The target is the regulatory protein RecX from Catenovulum sediminis.

Target sequence: MNFFNPKQLPDITDKIHARQYVLNLLSRKEYARSQLEKKLTARACPHEIIKSVLDEFNENNWQSDQRFAEVTLKSKSAAGYGPKYIQQLFYQHQVDCDVNQLADSLEIDWVEIVVQLIQKKYTDPLTKDFKEKQKRMRFLYSRGFSGEYISAALAQIEDMD

Starting minibinder: SDREALLRRVNPAIIGYADVIATLEVEKAEARARLERRGASPEIIEMVVAYYETELRYHRREYRKALRVKRELLQ

The two are predicted to dock like this:
């Protein structure tokens, strides 16, 4: 039965089409290798072709997990996420990169990021309510910040008074 | 009728393919302009544009098939 479906994307079953697709994606932003593997698999691309294309793109530096890591670290840290959260994200995308080493090379100031996050989120950055302090600690911990960074940030805000 | 039921399925498909084709043409032009502003080499621009041409060939073929089916239903 012939079935017209304008929303159906064509399968990608040959190397030329796969290369075109991956290059188009990379022309817009950086991707982890695993993300591109998933996108090609979703288009029914044979695993042999996926490996061939992504090995070629990695060898020519057209795709780089390192560049993906750098862009992601900058973006997520600016959005108020800490090193533990970002390291977990790297694990999820199979990116073998140490967040602490990368952050040091990019001069990421985690304490200042926590300061900015607290000041933007809370009208009263230095609450005296014990239950509110506990809620804020859990929130910041869930964002991937250590207690050391949180304590240093609060101390810095206090000095600004 | 069966004929009317098939037309109710074919007509939206024709509109859908035309919309996808128009969208891909716009995306192709935008991709070219973006890469030109970034100073990408003509080789890179051609490779990126080629993706859109491959997608367009597929949807134009499906669009023509749908038009043929409609013409046959209308005799």
């Amino acid at each position: 039965m012939n079935f017209f479906n304008p929303k159906q994307l064509p399968d990608i079953t040959d190397k030329i089409h796969a290369r075109q697709y991956v290059l188009n994606l990379l022309s817009r932003k950086e991707y982890a290798r695993s993300q591109l593997e998933k996108k090609l698999t979703a288009r029914a691309c044979p695993h042999e072709i996926i490996k061939s294309v992504l090995d070629e793109f990695n060898e020519n530096n057209w795709q780089s997990d390192q560049r993906f890591a750098e862009v992601t670290l900058k973006s997520k840290s600016a959005a108020g996420y800490g090193p533990k959260y970002i390291q977990q994200l790297f694990y999820q995308h199979q990116v073998d990169c140490d967040v602490n080493q990368l952050a040091d090379s990019l001069e990421i100031d985690w304490v200042e990021i926590v300061v900015q996050l607290i000041q933007k989120k809370y009208t009263d950055p230095l609450t005296k309510d014990f239950k509110e302090k506990q809620k804020r600690m859990r929130f910041l911990y869930s964002r991937g910040f250590s207690g050391e960074y949180i304590s240093a940030a609060l101390a810095q805000i206090e000095d600004m008074d | 009728s069966d004929r009317e039921a098939l037309l109710r399925r074919v007509n939206p498909a024709i509109i859908g393919y035309a919309d996808v084709i128009a969208t891909l043409e716009v995306e192709k032009a935008e991709a070219r302009a973006r890469l030109e502003r970034r100073g990408a080499s003509p080789e890179i621009i051609e490779m990126v544009v080629a993706y859109y041409e491959t997608e367009l060939r597929y949807h134009r073929r499906e669009y023509r098939k749908a038009l043929r089916v409609k013409r046959e239903l209308l005799q």

Every structure and every effect on binding described here is a computer prediction, not a measurement.

## Round 1: Positions 50 and 51

What does Ala50Lys + Tyr51Ile do to the binder's second helix? Ala50 rests against the target's Gln20, while Tyr51 lies among the target's His17, Gln20, Tyr21 and Asn24.

The variant is far less likely to bind, by the model, which cannot place it reliably. Isoleucine probably cannot cover the surface that a flat ring does, though the long lysine may also be responsible.

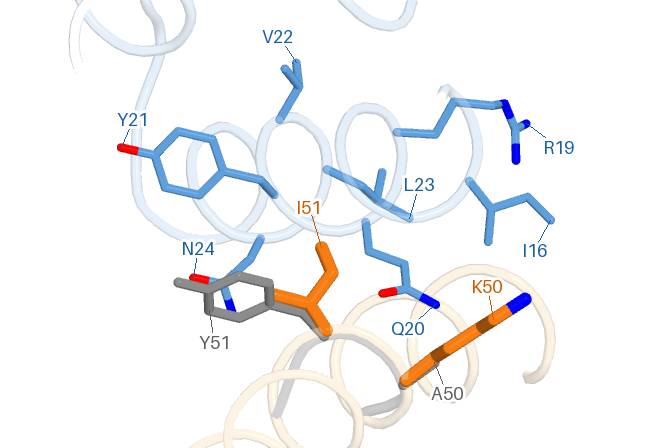
Tyr51Ile + Ala50Lys laid onto the earlier pose near the target's Gln20, Tyr21 and Asn24, with old side chains gray, new ones orange and target residues blue. Throughout, dashed lines are the polar contacts of just the one model drawn; only those that persist from model to model count as bonds in the text.

## Round 2: Positions 51 and 65

How does the starting design take Tyr51Thr + Lys65Leu? This pairs the same tyrosine with a lysine farther along helix 2 that leans on the target's Phe4.

The pair is expected to hurt badly, and no dependable pose emerges. Leucine seems a reasonable neighbor for phenylalanine, so suspicion falls on replacing the broad ring with a small threonine.

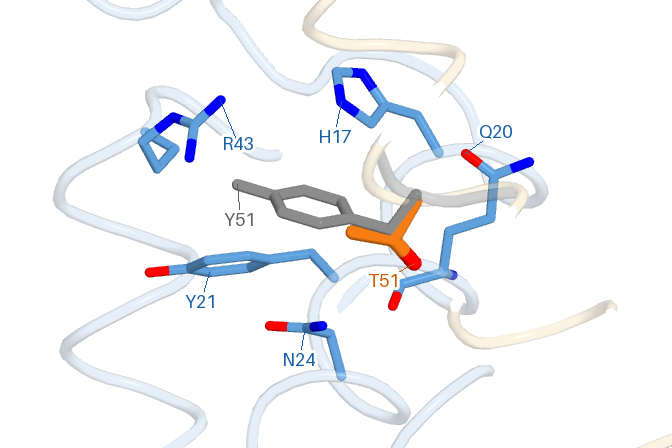
Tyr51Thr laid onto the earlier pose beside the target's His17, Gln20, Tyr21 and Asn24.

## Round 3: Positions 34 and 58

What about Arg34Lys + Tyr58Gln? In helix 1, Arg34 hydrogen-bonds to the target's Ser27 but sits near its like-charged Arg28. In helix 2, Tyr58 covers the target's Pro10.

Predicted binding falls sharply, leaving the complex unresolved. Aromatic rings stack well against proline, a fit glutamine would likely lose, while lysine keeps any repulsion from Arg28.

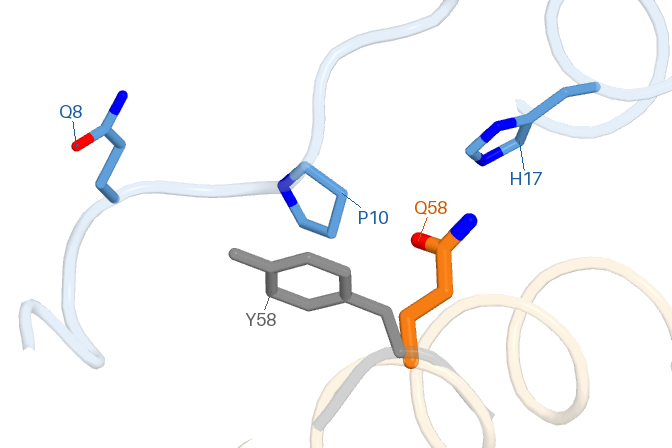
Tyr58Gln near the target's Gln8, Pro10 and His17.

## Round 4: Positions 13, 16, 17 and 62

Where does Ala13Lys + Gly16Ser + Tyr17Ser + Glu62Asp lead? From helix 1, Ala13 and Tyr17 meet the target's Phe4 and Pro6, and Tyr17 also lies along its Asn5, bonding to the backbone. Gly16 grazes that Pro6, and Glu62, in helix 2, grazes Phe4.

By the model, binding becomes much less likely, with no trustworthy arrangement found. Losing the ring while introducing a bulky charge plausibly spoils the seat for the target's N-terminal loop.

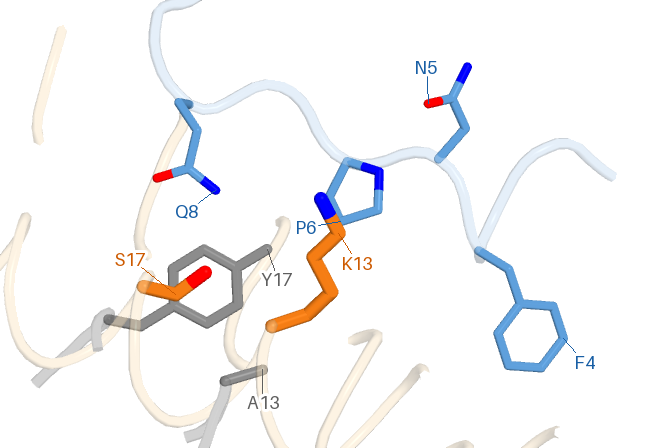
Ala13Lys + Tyr17Ser beside the target's Phe4, Asn5 and Pro6.

## Round 5: Positions 34, 35, 55 and 58

What follows from Arg34Leu + Leu35Arg + Glu55Lys + Tyr58Phe? Arg34 bonds to the target's Ser27, which Leu35 only brushes. In helix 2, Tyr58 and Glu55 touch the target's Pro10, and Glu55 also hydrogen-bonds to its His17 and forms a salt bridge with its Arg43.

The set is expected to hurt severely, and its docking is uncertain. Charge reversal is the likeliest cause, since Lys55 would face a positive arginine.

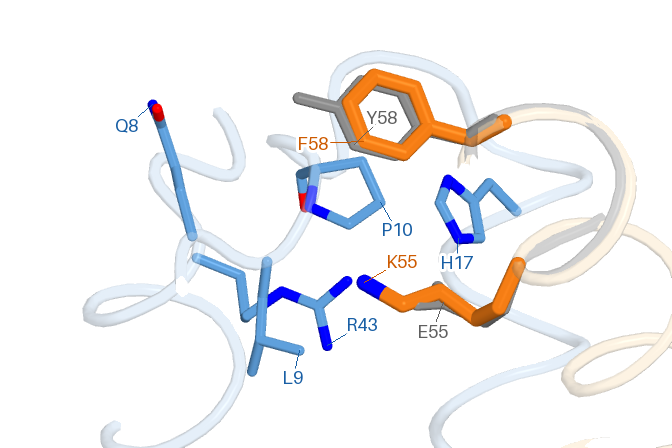
Glu55Lys + Tyr58Phe laid onto the earlier pose near the target's Pro10, His17 and Arg43.

## Round 6: Positions 13, 34, 51 and 54

How does Ala13Val + Arg34Gln + Tyr51Phe + Thr54Phe fare? The first three sites face the target's Phe4 and Pro6, its Ser27, and its patch around Tyr21, respectively. Thr54, in helix 2, touches the target's His17 and hydrogen-bonds to its Gln20.

The variant is about as likely to bind, by the model, so the starting design remains the running best. Val13 keeps alanine's partners, and Gln34 has no steady contact. Phe51 meets the target's Ile12, Gln20, Tyr21 and Asn24, and Phe54 its Pro10 and His17. Several hydrogen bonds disappear, perhaps offset by the new packing. The ring at 51 seems to matter more than its hydroxyl.

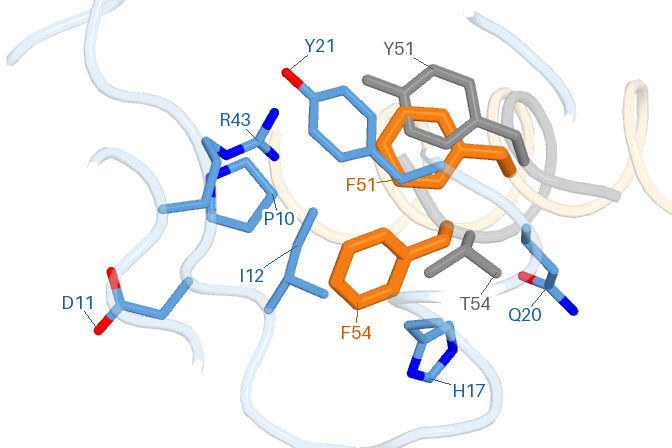
Tyr51Phe + Thr54Phe among the target's Pro10, Ile12, His17, Gln20 and Tyr21.

## Round 7: Positions 17 and 50

What happens with Tyr17Met + Ala50Thr? The tyrosine spans the target's Phe4, Asn5 and Pro6, and the alanine abuts its Gln20.

A large loss in binding is predicted. Met17 retains only Pro6, and Thr50 hardly reaches Gln20. The binder's Lys65, Ala66 and Val69 all lose the target's Phe4, despite new contacts with its Phe3 and Lys7. This suggests that Tyr17's ring and backbone bond hold the loop in position.

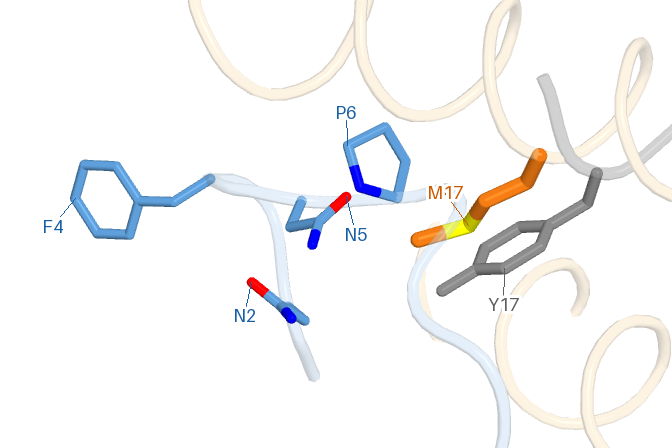
Tyr17Met beside the target's Phe4, Asn5 and Pro6.

## Round 8: Positions 9, 10, 42 and 65

What comes of Arg9Glu + Val10Ala + Pro42Arg + Lys65Arg? Early in helix 1, Arg9 skims the target's Met1 and Phe3. Neither Val10 nor helix 2's Pro42 has a steady contact, and Lys65 touches the target's Phe4.

This design is more likely to bind, by the model, and becomes the running best. Glu9 lies against the target's Asn2, Phe3 and Phe4, hydrogen-bonding to the backbone of both phenylalanines. Ala10 meets Phe4, Arg65 adds a bond to Phe3's backbone, and Arg42 stays clear of the target. Backbone bonds probably steady the loop, though no single mutation can take the credit.

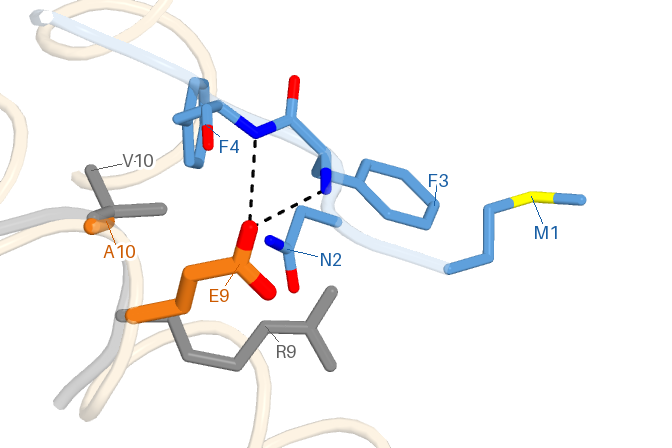
Arg9Glu + Val10Ala beside the target's Met1, Asn2, Phe3 and Phe4.

## Round 9: Positions 34, 50, 51 and 59

How does the new running best respond to Arg34Tyr + Ala50Ser + Tyr51Ser + His59Gln? Arg34 is near the target's Arg28, and Ala50 touches its Gln20. Tyr51 now adds a bond to the target's Arg43, while His59, also in helix 2, bonds to its Gln8 backbone.

These mutations are expected to hurt greatly, and the model settles on no convincing complex. Serine would leave most of the ring's space empty, echoing the earlier losses at 51.

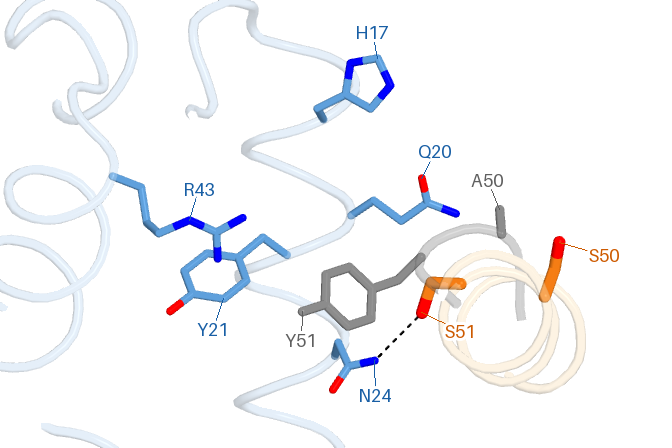
Tyr51Ser + Ala50Ser near the target's His17, Gln20, Tyr21 and Asn24.

## Round 10: Positions 47 and 66

What is the effect of Met47Ile + Ala66Val? Toward opposite ends of helix 2, Met47 contacts the target's Arg19 and Leu23, and Ala66 its Phe4.

The pair is expected to help, and both mutations join the running best. Ile47 keeps Leu23 and trades Arg19 for Gln20, while Val66 stays against Phe4. Both are compact, branched and nonpolar, so a snugger fit is plausible, though their shares cannot be separated.

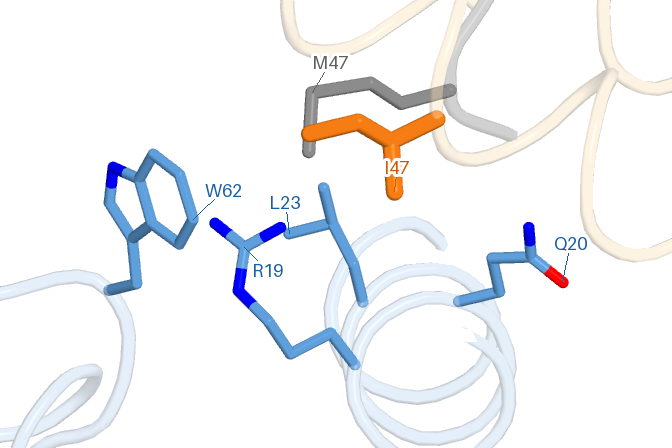
Met47Ile near the target's Arg19, Gln20 and Leu23.

## Round 11: Positions 17, 20, 50 and 54

How does Tyr17Phe + Val20Gln + Ala50Ser + Thr54Asn compare? In helix 1, Tyr17 bonds to the target's Asn5 backbone and Val20 brushes its Pro6. Ala50 and Thr54 meet the target's Gln20, with Thr54 also touching His17.

The result is less likely to bind, by the model. Phe17 loses the Asn5 bond and the Phe4 contact, although the binder's new Gln20 bonds to Pro6's backbone. Ser50 and Asn54 keep the target's Gln20, but binder residues 51, 54 and 55 lose contacts with its His17. The missing hydroxyl and the loosening around that histidine may both contribute.

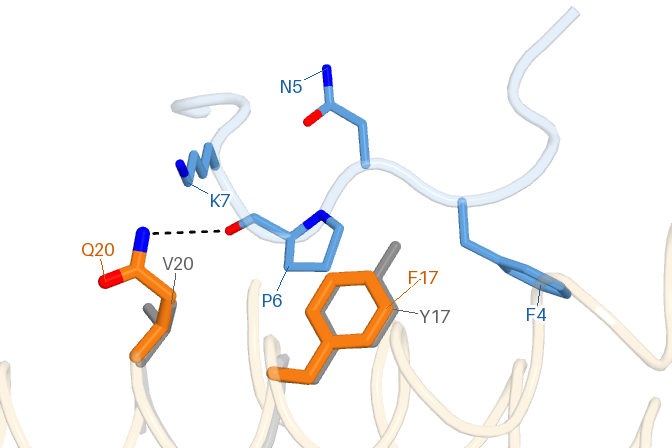
Tyr17Phe + Val20Gln beside the target's Phe4, Asn5, Pro6 and Lys7.

## Round 12: Positions 9 and 20

What does Glu9Gln + Val20Phe change? Glu9 bonds to the target's backbone at Phe3 and Phe4, while Val20 sits just within reach of its Pro6.

Predicted binding is essentially unchanged, and the running best stands. Gln9 bonds to the backbone of the target's Met1 and Phe3 and still touches Phe4, while Phe20 finds its Leu9. Hydrogen bonding may therefore matter more than negative charge at position 9.

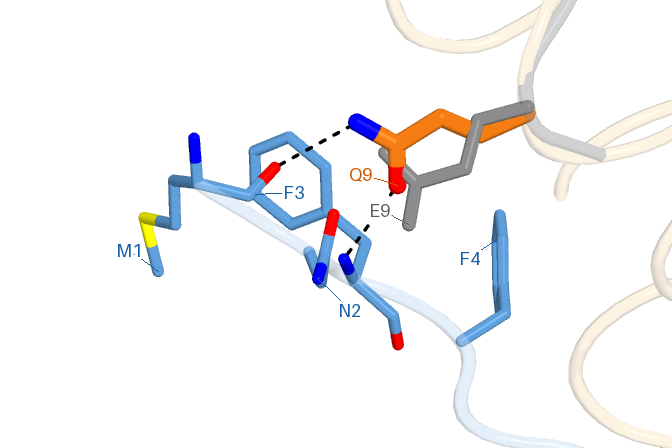
Glu9Gln beside the target's Met1, Asn2, Phe3 and Phe4.

## Round 13: Positions 52 and 69

What happens to helix 2 with Tyr52Phe + Val69Ser? Tyr52 touches and hydrogen-bonds to the target's Asn24, and Val69 sits against its Phe4.

This combination is expected to hurt. Phe52 keeps the contact but cannot form the bond, Ser69 disengages, and the binder's Glu9 loses the target's Asn2 and Phe3. Either the lost hydroxyl or the lost nonpolar support for Phe4 could explain it.

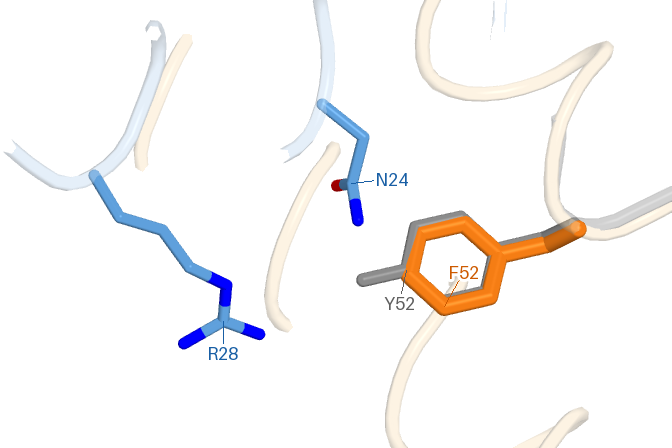
Tyr52Phe near the target's Asn24 and Arg28.

## Round 14: Positions 44 and 69

And Ile44Val + Val69Ile? These helix 2 residues touch the target's Leu23 and Phe4, respectively.

The model finds binding about equally likely, so neither mutation is carried forward. Each keeps its partner, and the binder's Leu6 also reaches Phe4. Both sites seem to tolerate small size changes among branched, nonpolar residues.

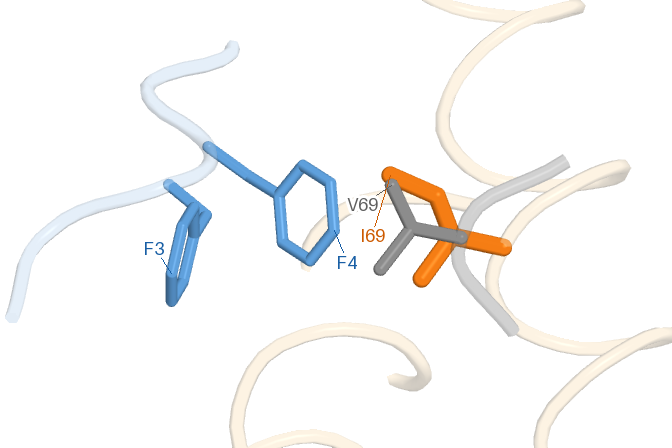
Val69Ile beside the target's Phe3 and Phe4.

## Round 15: Positions 20, 43, 51 and 66

Where does Val20Ile + Glu43Asp + Tyr51Arg + Val66Ala leave the design? Val20 skims the target's Pro6, and Glu43, in helix 2, its Trp62. Tyr51 occupies the patch around the target's Tyr21, and Val66 meets its Phe4.

It is far less likely to bind, by the model, and cannot be positioned with confidence. Ala66 was compatible with earlier poses, which points toward Arg51: it removes the ring and could bring a positive charge near the target's Arg43.

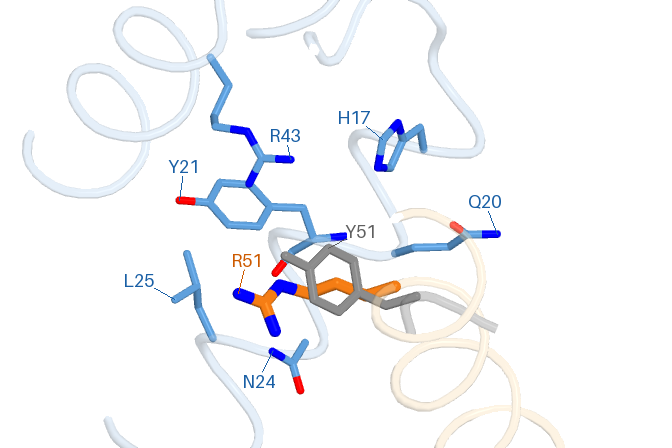
Tyr51Arg laid onto the earlier pose near the target's His17, Gln20, Tyr21 and Arg43.

## Round 16: Positions 38 and 69

What does Arg38Gly + Val69Tyr bring? Arg38, in helix 1, hydrogen-bonds to the backbone of the target's Ser27, while Val69 supports its Phe4.

The mutations are expected to hurt. Gly38 makes no lasting contact. Tyr69 reaches the target's Phe3 as well as Phe4, but the binder's Glu9 loses Asn2 and Phe3. The larger ring may displace the loop, and glycine both removes a bond and may loosen the helix.

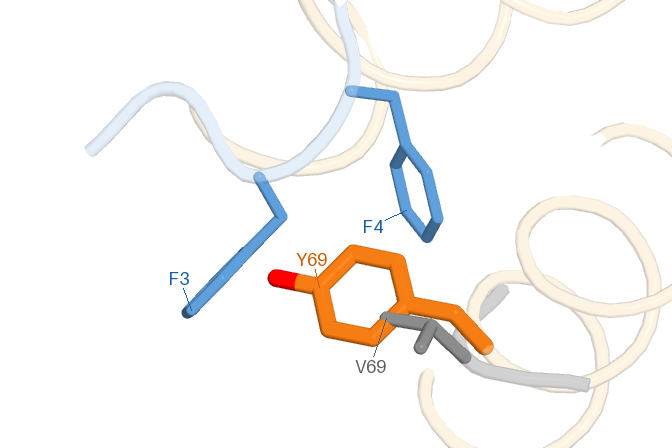
Val69Tyr beside the target's Phe3 and Phe4.

## What RecX wants from a binder

The best design comes from round 10 and carries Arg9Glu + Val10Ala + Pro42Arg + Met47Ile + Lys65Arg + Ala66Val. By the model, it is far more likely to bind than the start, with a confidently predicted interface.

Final sequence: SDREALLREANPAIIGYADVIATLEVEKAEARARLERRGASREIIEIVVAYYETELRYHRREYRRVLRVKRELLQ

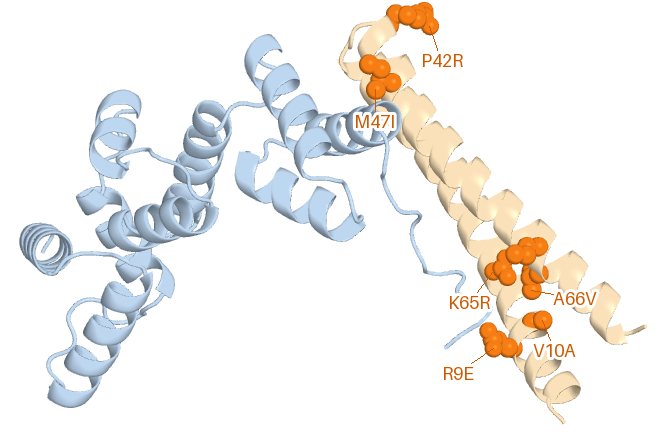
The whole final complex, with the target pale blue, the binder pale orange and side chains that differ from the start as orange spheres.

Mutations always came in groups, so preferences at single positions are inferences. Against the target's helical surface, the predictions favor an aromatic ring at binder position 51, glutamate at 55 facing His17 and Arg43, and tyrosine at 52 bonding to Asn24. They also favor branched, nonpolar residues at 44 and 47 beside the target's Leu23, and keeping Tyr58 over its Pro10 and Arg38 at its Ser27.

For the target's N-terminal loop, they favor tyrosine at binder position 17, backbone-bonding side chains such as glutamate or glutamine at 9 and arginine at 65, and compact nonpolar residues at 10, 13, 66 and 69 around Phe4.

They argue against nonaromatic residues at 51, a positive charge at 55, any of the tested replacements for Tyr17, and serine or tyrosine at 69.